# Editing a nanobody against bacterial holo-[acyl-carrier-protein] synthase

The target was bacterial holo-[acyl-carrier-protein] synthase: MYIGIDIIEIKRIERLFSSNEGFLRKIYTEKEVEYCNQKKNKYQHFAARFATKEAVFKALGTGWIGAMKWTDIELLNDEMGKPYLNLYGSVKELANKKNINNISVSVSHCRDYAIAQVLLVPGSM

The starting nanobody, numbered sequentially like the target, was: QVQLQESGGGLVQAGGSLRLSCAASGQGFEDYDVGWFRQAPGKEREFVALIRAISGSTYYADSVQGRFTISRDNAETTVYLQMNSLKPEDTAVYYCAAALPLPSFVPEGYDYWGQGTQVTVSS

Folding the sequences together gives this model.
């Protein structure tokens, strides 16, 4: 079982978007961008997704196989608003090598910070 | 534009330590992710360590985890790689690299590169 956690200052995300908006396509999928841009407090939602991706990388830790991309980790919401993760590309390959078949994610925020925790659970379950 | 210069390489006995420095010049250094890569003779350039600007998170290749520490001093515009318990297989040219957009963990994600510094670990 692998655990990852990340906390991030929302203003740091906001600053990067203000000065380097072109890079958001390198970090977020089209669906993530569309979802976050519809929110009044959009940077809070972008920060939560960034923290989620960081938490996944921390939980995987090791084994840099191939080119990993930020967009290989996608945090979405179902019709009931429940968050879930999709993994793609090299990140998915590494998770498969570690026998991960279940992923839990929890996200929270306050005014200034977003935090994400992920749990990657190996398959004999 | 950001310019990077590595220093601190050299010859060291196995079990010894070295500290590499990556000095940056240019505006906005505190917003750049910085990574260390290395290339041994006849091998591809490989990831060693990364420190992110936005979150401060650090990442290490399995082969160096627990032995190497990456750190950042924004006042000096410098990133350090402290290398302890060195082994002959750590022998390589070490490169620092930076990107203003947050990179993936591969060389192709980085926009700026230093010239490299040689580290040789003898038995």

All structures and binding effects here were computed, and would need confirming by experiment.

## Step 1: I54M, F105V, V106Y

The model suggested that I54M, F105V and V106Y left affinity lower than in the starting design, which remained the incumbent, or best design so far. In CDR2, I54 had nestled among target I8, I13, L16 and F50. In CDR3, F105 had leaned on target W64, while V106 grazed target G66 and A67. The variant could not be placed reliably, so a poor fit of the reshaped side chains was only a possibility.

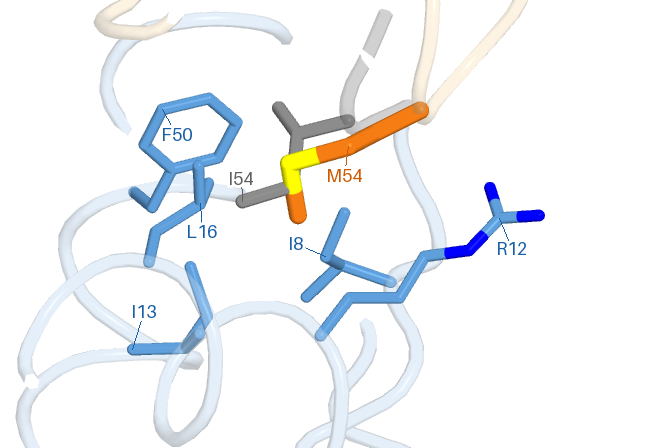
I54M beside target I8, R12, I13, L16 and F50, with the old side chain gray, the new one orange and target residues blue. Only one of the repeated predictions is pictured each time, with dashes for its possible hydrogen bonds; the text counts only contacts that most of the models share.

## Step 2: P101L, P103F

Following P101L and P103F in CDR3, predicted affinity stayed about level with the incumbent's. L101 kept proline's contact with target F23 and added L16. F103 lay against target F57 and W70, where proline had only brushed W70. Binder I54, however, lost target I13. The added hydrophobic contact brought no clear benefit, and the pair was not retained.

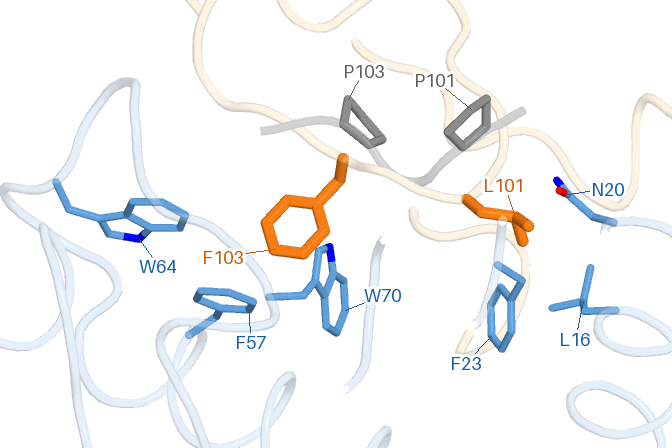
P101L and P103F near target L16, F23, F57 and W70, with the old binder laid onto the new pose.

## Step 3: R52F, L100H, L102D

With R52F, L100H and L102D introduced, what we saw was looser predicted binding. R52 in CDR2 had formed a salt bridge with target E54 and rested against W70. In CDR3, L100 had met target N20 and L102 had skimmed target W70. No dependable pose emerged. Phenylalanine cannot form a salt bridge, a plausible cost, though the other edits may have contributed.

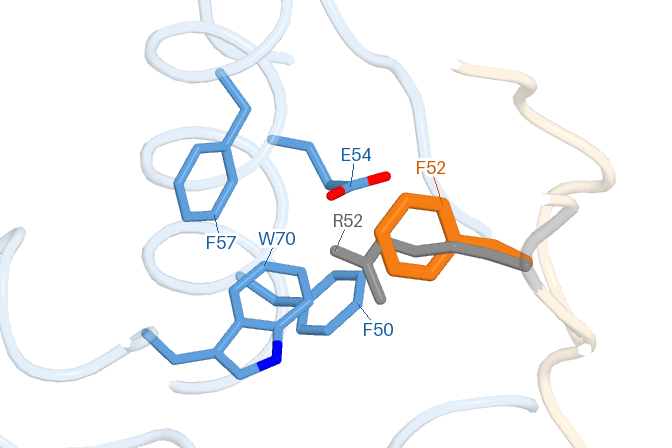
R52F laid onto the earlier pose, beside target F50, E54, F57 and W70.

## Step 4: Y59Q, P101Y

Within the binder, Y59Q and P101Y decreased computed affinity. Y59 in CDR2 had hydrogen-bonded to target E54 and pressed against F57, K58 and W64, while binder P101 had touched target F23. The new arrangement was uncertain. Losing an aromatic ring at 59 or crowding one in at 101 could each have been responsible.

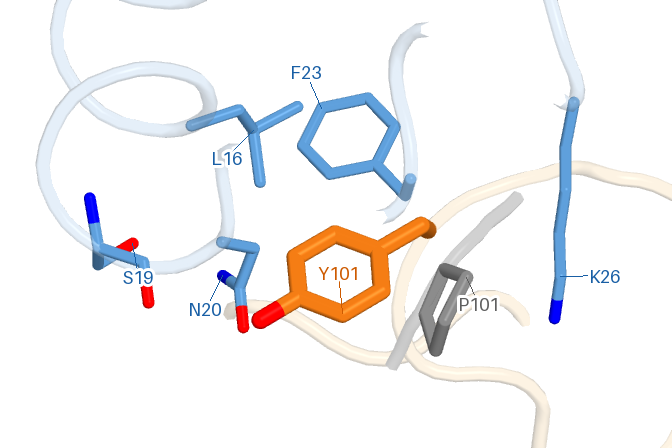
P101Y laid onto the earlier pose, near target L16, S19, N20, F23 and K26.

## Step 5: P101L, L102S

The model suggested that P101L and L102S left affinity far higher than before, and this design became the incumbent. Where proline had met only target F23, L101 reached target helix residues L16, F23, K26 and I27, and made backbone hydrogen bonds to K26 and W70. Leucine offers a branched hydrophobic side chain and the backbone NH that proline lacks. S102 stayed peripheral. Binder Y59 gained a hydrogen bond to the backbone of target E54, while binder I54 lost target I13.

P101L had brought no net gain in step 2, so its partner mattered: L102S may have helped here, or P103F may have cancelled a benefit there.

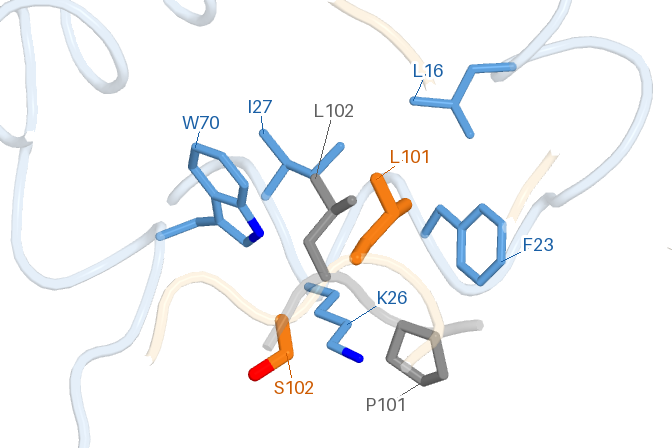
P101L and L102S with target L16, F23, K26, I27 and W70, the old binder laid onto the new pose.

## Step 6: R52L, I54D

Following R52L and I54D, predicted affinity fell far below that of the new incumbent. The variant had no trustworthy pose, but the old contacts suggested why it suffered. Leucine removed the charge that had paired with target E54, and aspartate put a charge where isoleucine had lain against the hydrophobic target residues L16 and F50.

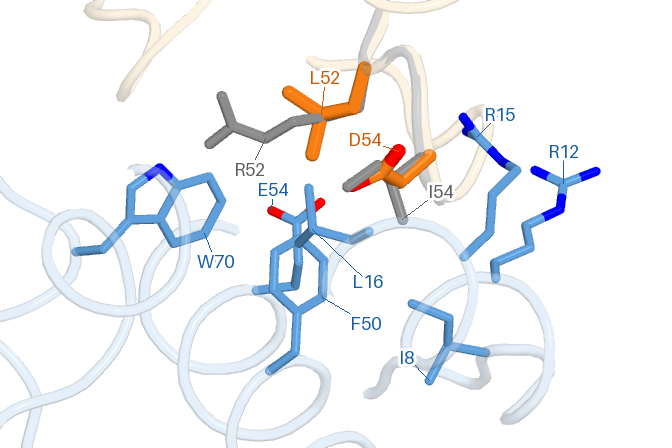
R52L and I54D laid onto the earlier pose, near target R12, L16, F50, E54 and W70.

## Step 7: R52Y, L101E

Introducing R52Y and L101E gave much looser modelled binding. Where this variant sat was unclear. Tyrosine could not reproduce the salt bridge to target E54, and burying glutamate among target L16, F23 and I27 would probably be costly, even with the positive K26 nearby.

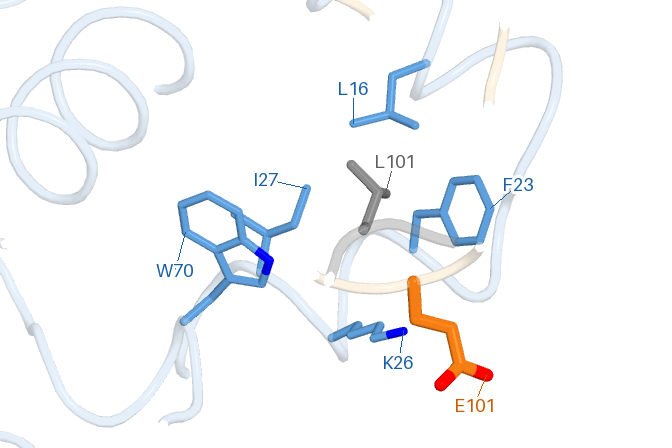
L101E laid onto the earlier pose, among target L16, F23, K26, I27 and W70.

## Step 8: I54D, S57A, L101I

The edits I54D, S57A and L101I sharply decreased the binder's expected affinity. S57 in CDR2 had hydrogen-bonded to target D6 and K58, and alanine has no hydroxyl to offer them. Aspartate again replaced a hydrophobic residue at 54, while isoleucine at 101 branches closer to the backbone than leucine. With no reliable pose and the edits combined, their costs could not be separated.

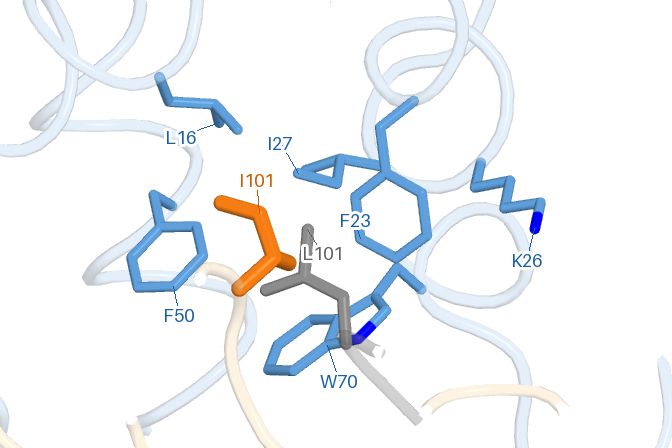
L101I with target L16, F23, K26, I27, F50 and W70.

## Step 9: S55T, L100M, F105R

According to the model, S55T, L100M and F105R left affinity much lower than before. In CDR2, S55 had hydrogen-bonded to target E54, whereas T55 leaned on target I8. M100 kept a backbone bond to target K26 and added F23, and position 105 switched from target T62 to W64. Binder L101 gained target F50, but binder Y59 lost its bond to the target E54 backbone. Weaker hydrogen bonding around that glutamate may have outweighed the added packing.

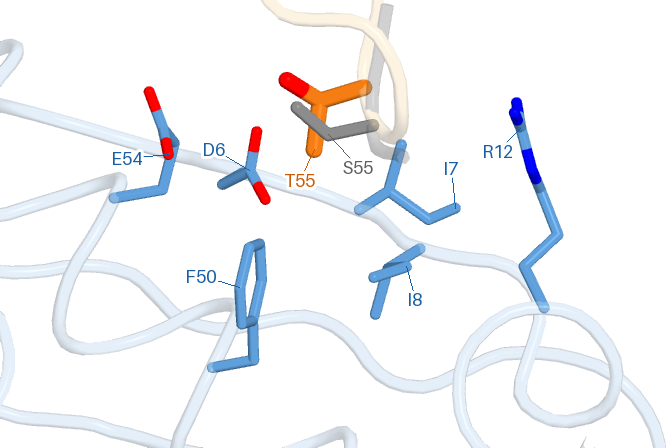
S55T beside target D6, I7, I8, R12, F50 and E54.

## Step 10: S55L, S57G, P103A

After S55L, S57G and P103A, computed affinity dropped steeply relative to the incumbent. The serines' hydrogen bonds to target E54, D6 and K58 disappeared. P103 had fitted against target F57, M68, K69 and W70 in this incumbent, whereas alanine made only a backbone bond to W70. The pose shifted, and binder I54 left target L16. New contacts, including a salt bridge from binder D31 to target R12, apparently did not compensate.

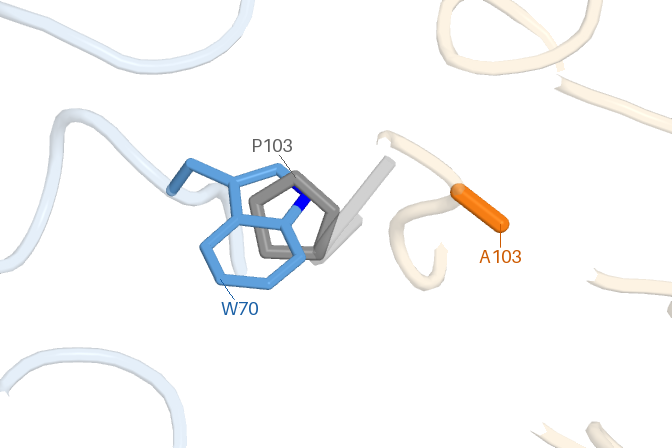
P103A beside target W70, with the old binder laid onto the new pose.

## Step 11: A53Y, L100K, P103K

When A53Y, L100K and P103K went in, the prediction was looser binding. Y53 in CDR2 gained hydrogen bonds to target R12 and R15, but neither lysine found a lasting partner. The bond from position 100 to target K26 and the packing of P103 were lost, as was binder L101's backbone bond to target W70. Lysine may have been unwelcome near the target's own K26 and K69.

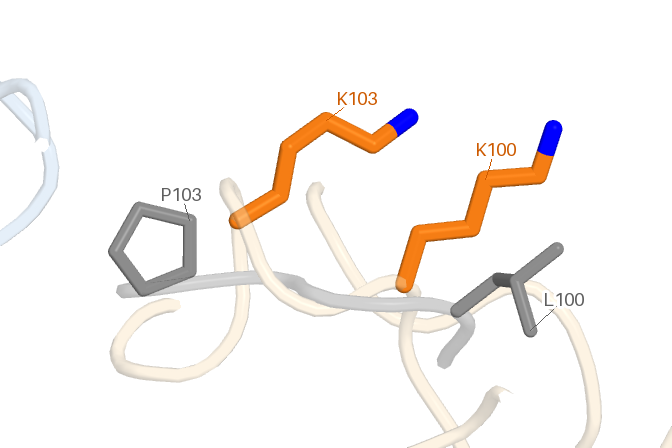
L100K and P103K, with the old binder laid onto the new pose and no target residue close enough to draw.

## Step 12: Y59I, L101M, F105Y

Within the binder, Y59I, L101M and F105Y greatly decreased predicted affinity. I59 merely grazed target T62, giving up tyrosine's hydrogen bonds to target E54 and its contact with F57 and K58. M101 held target F23, K26 and I27 but lost L16 and the backbone bond to K26. Y105 added target M68. The losses at 59 seemed the likeliest cause, although that edit was not isolated.

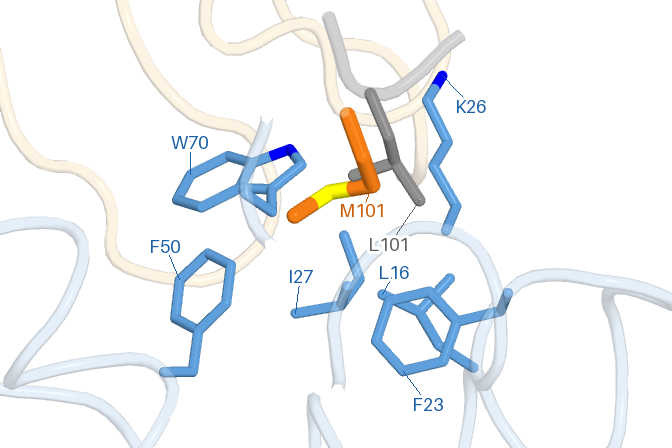
L101M among target L16, F23, K26, I27, F50 and W70.

## Step 13: G28T, D31N, A99G

The model suggested that G28T, D31N and A99G left affinity far higher, and all three were carried forward in a new incumbent. In CDR1, position 31 exchanged a salt bridge with target R15 for a hydrogen bond to target R12. Neither position 28 in CDR1 nor 99 in CDR3 touched the target consistently, before or after. Binder S57 and Y59 settled against target E54, and binder I54 now lay against target R12, though backbone bonds from binder I54 and L100 were lost.

These exchanges did not readily explain so large a gain. An indirect effect on loop shape was possible.

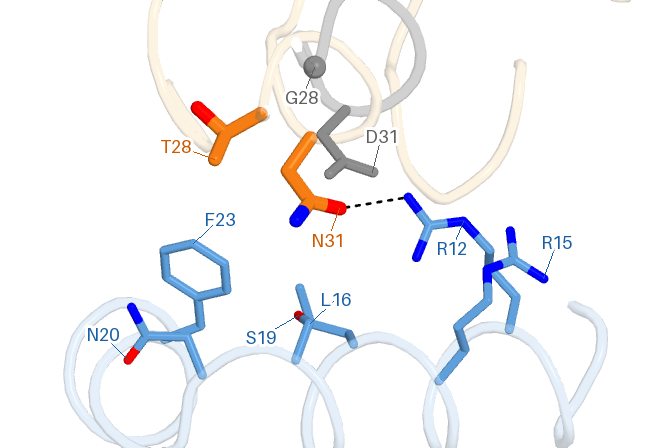
D31N and G28T with target R12, R15, L16, S19, N20 and F23.

## Step 14: N31D, R52L, V106G

Following N31D, R52L and V106G, modelled affinity decreased greatly against the new incumbent. D31 lost the bond to target R12. L52 still touched target W70 but had no salt bridge to E54. V106 had covered target loop residues I65, G66 and A67, whereas glycine made only a bond between backbones with G66. Binder Y59 also lost packing against target E54 and F57. Each edit removed an interaction, so all may have contributed.

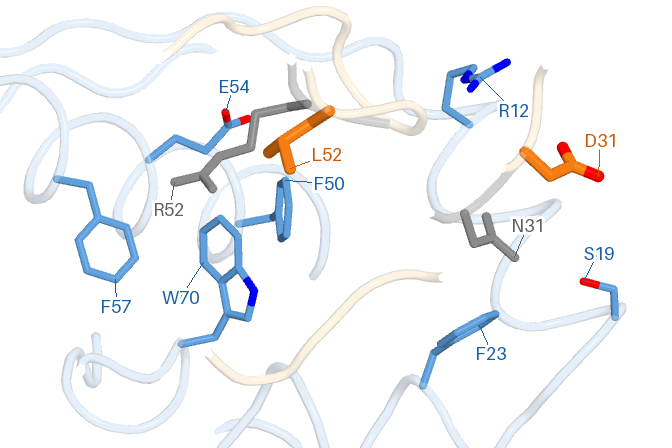
R52L and N31D with target R12, F50, E54, F57 and W70.

## Step 15: E30K, S102Y

With E30K and S102Y introduced, we saw much looser predicted binding. E30 in CDR1 had made a backbone hydrogen bond to target R12. K30 made no stable contact, and binder N31 lost its bond to that arginine too. Binder I54 regained a backbone bond to target R12, but binder R72 now lay close to the same positive charge. Y102, like serine, hardly met target W70, which made charge reversal near the target's arginines the more plausible cause.

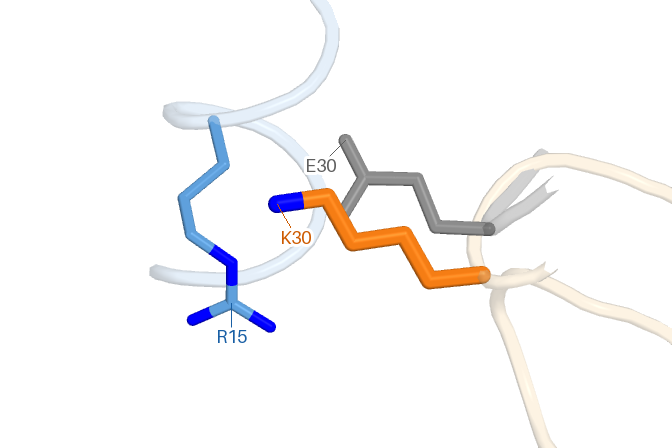
E30K near target R15.

## Step 16: L101F, S104K

The L101F and S104K edits strongly decreased the binder's computed affinity. F101 retained target L16, F23 and I27 but traded K26 for N20. In CDR3, S104 had hydrogen-bonded to the backbone of target M68, which lysine only brushed, and binder V106 lost target G66. The ring may have fitted less well than leucine, or the hold on the target loop may have slackened.

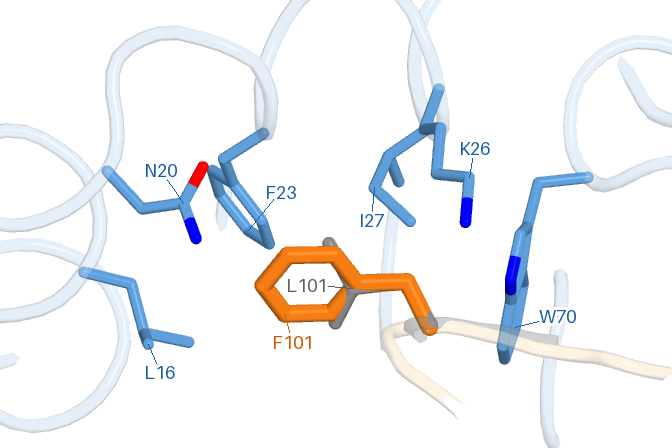
L101F among target L16, N20, F23, K26, I27 and W70.

## Step 17: N31D, V106T

The model indicated that N31D and V106T left affinity far lower than before. D31 gave up target R12 for a salt bridge with R15 and contact with L16, and binder I54 no longer rested on target R12. T106 only skimmed target G66. Threonine is close to valine in size, so its polarity may have spoiled the fit against target I65, G66 and A67. Both reversions to D31 came with an edit at 106, leaving the two effects entangled.

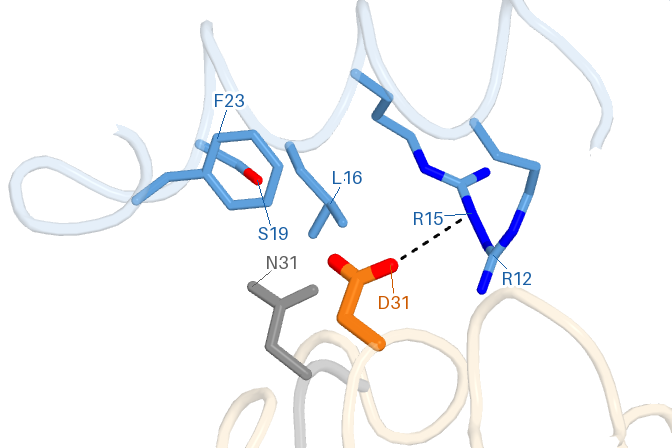
N31D beside target R12, R15, L16, S19 and F23.

## The best design

The incumbent from step 13 was best overall, with predicted binding far stronger than at the start. It carried G28T, D31N, A99G, P101L and L102S, and its interface was modelled with confidence.

Its sequence was: QVQLQESGGGLVQAGGSLRLSCAASGQTFENYDVGWFRQAPGKEREFVALIRAISGSTYYADSVQGRFTISRDNAETTVYLQMNSLKPEDTAVYYCAAGLLSPSFVPEGYDYWGQGTQVTVSS

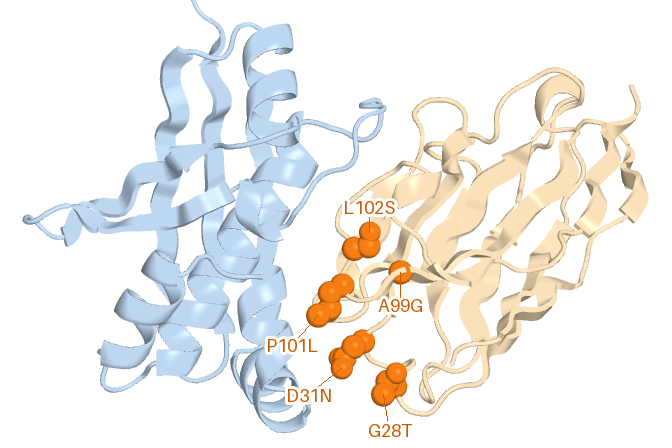
The whole final complex, with the target pale blue, the binder pale orange and side chains that differ from the start as orange spheres.

## What this target wanted from a binder

Because edits always came in groups, preferences at single positions remained inferences. In CDR2, the predictions favored a polar network around target E54: arginine at 52 for the salt bridge, small hydroxyl side chains at 55 and 57 (the latter reaching target D6 and K58), and tyrosine at 59 for both its ring and its hydroxyl. Beside these, hydrophobic isoleucine at 54 suited target L16 and F50.

In CDR3, they favored leucine at 101 against target L16, F23 and I27, accompanied by serine at 102, and proline at 103 against target F57 and W70. Serine at 104 and hydrophobic phenylalanine and valine at 105 and 106 held the target loop from T62 to M68. In CDR1, glutamate at 30 and neutral asparagine at 31 engaged target R12.

The predictions disfavored designs that put acidic residues at binder positions 54 or 101, placed lysine at 30, 100, 103 or 104, replaced valine at 106, or gave up polar bonds to target E54, even when new contacts appeared elsewhere.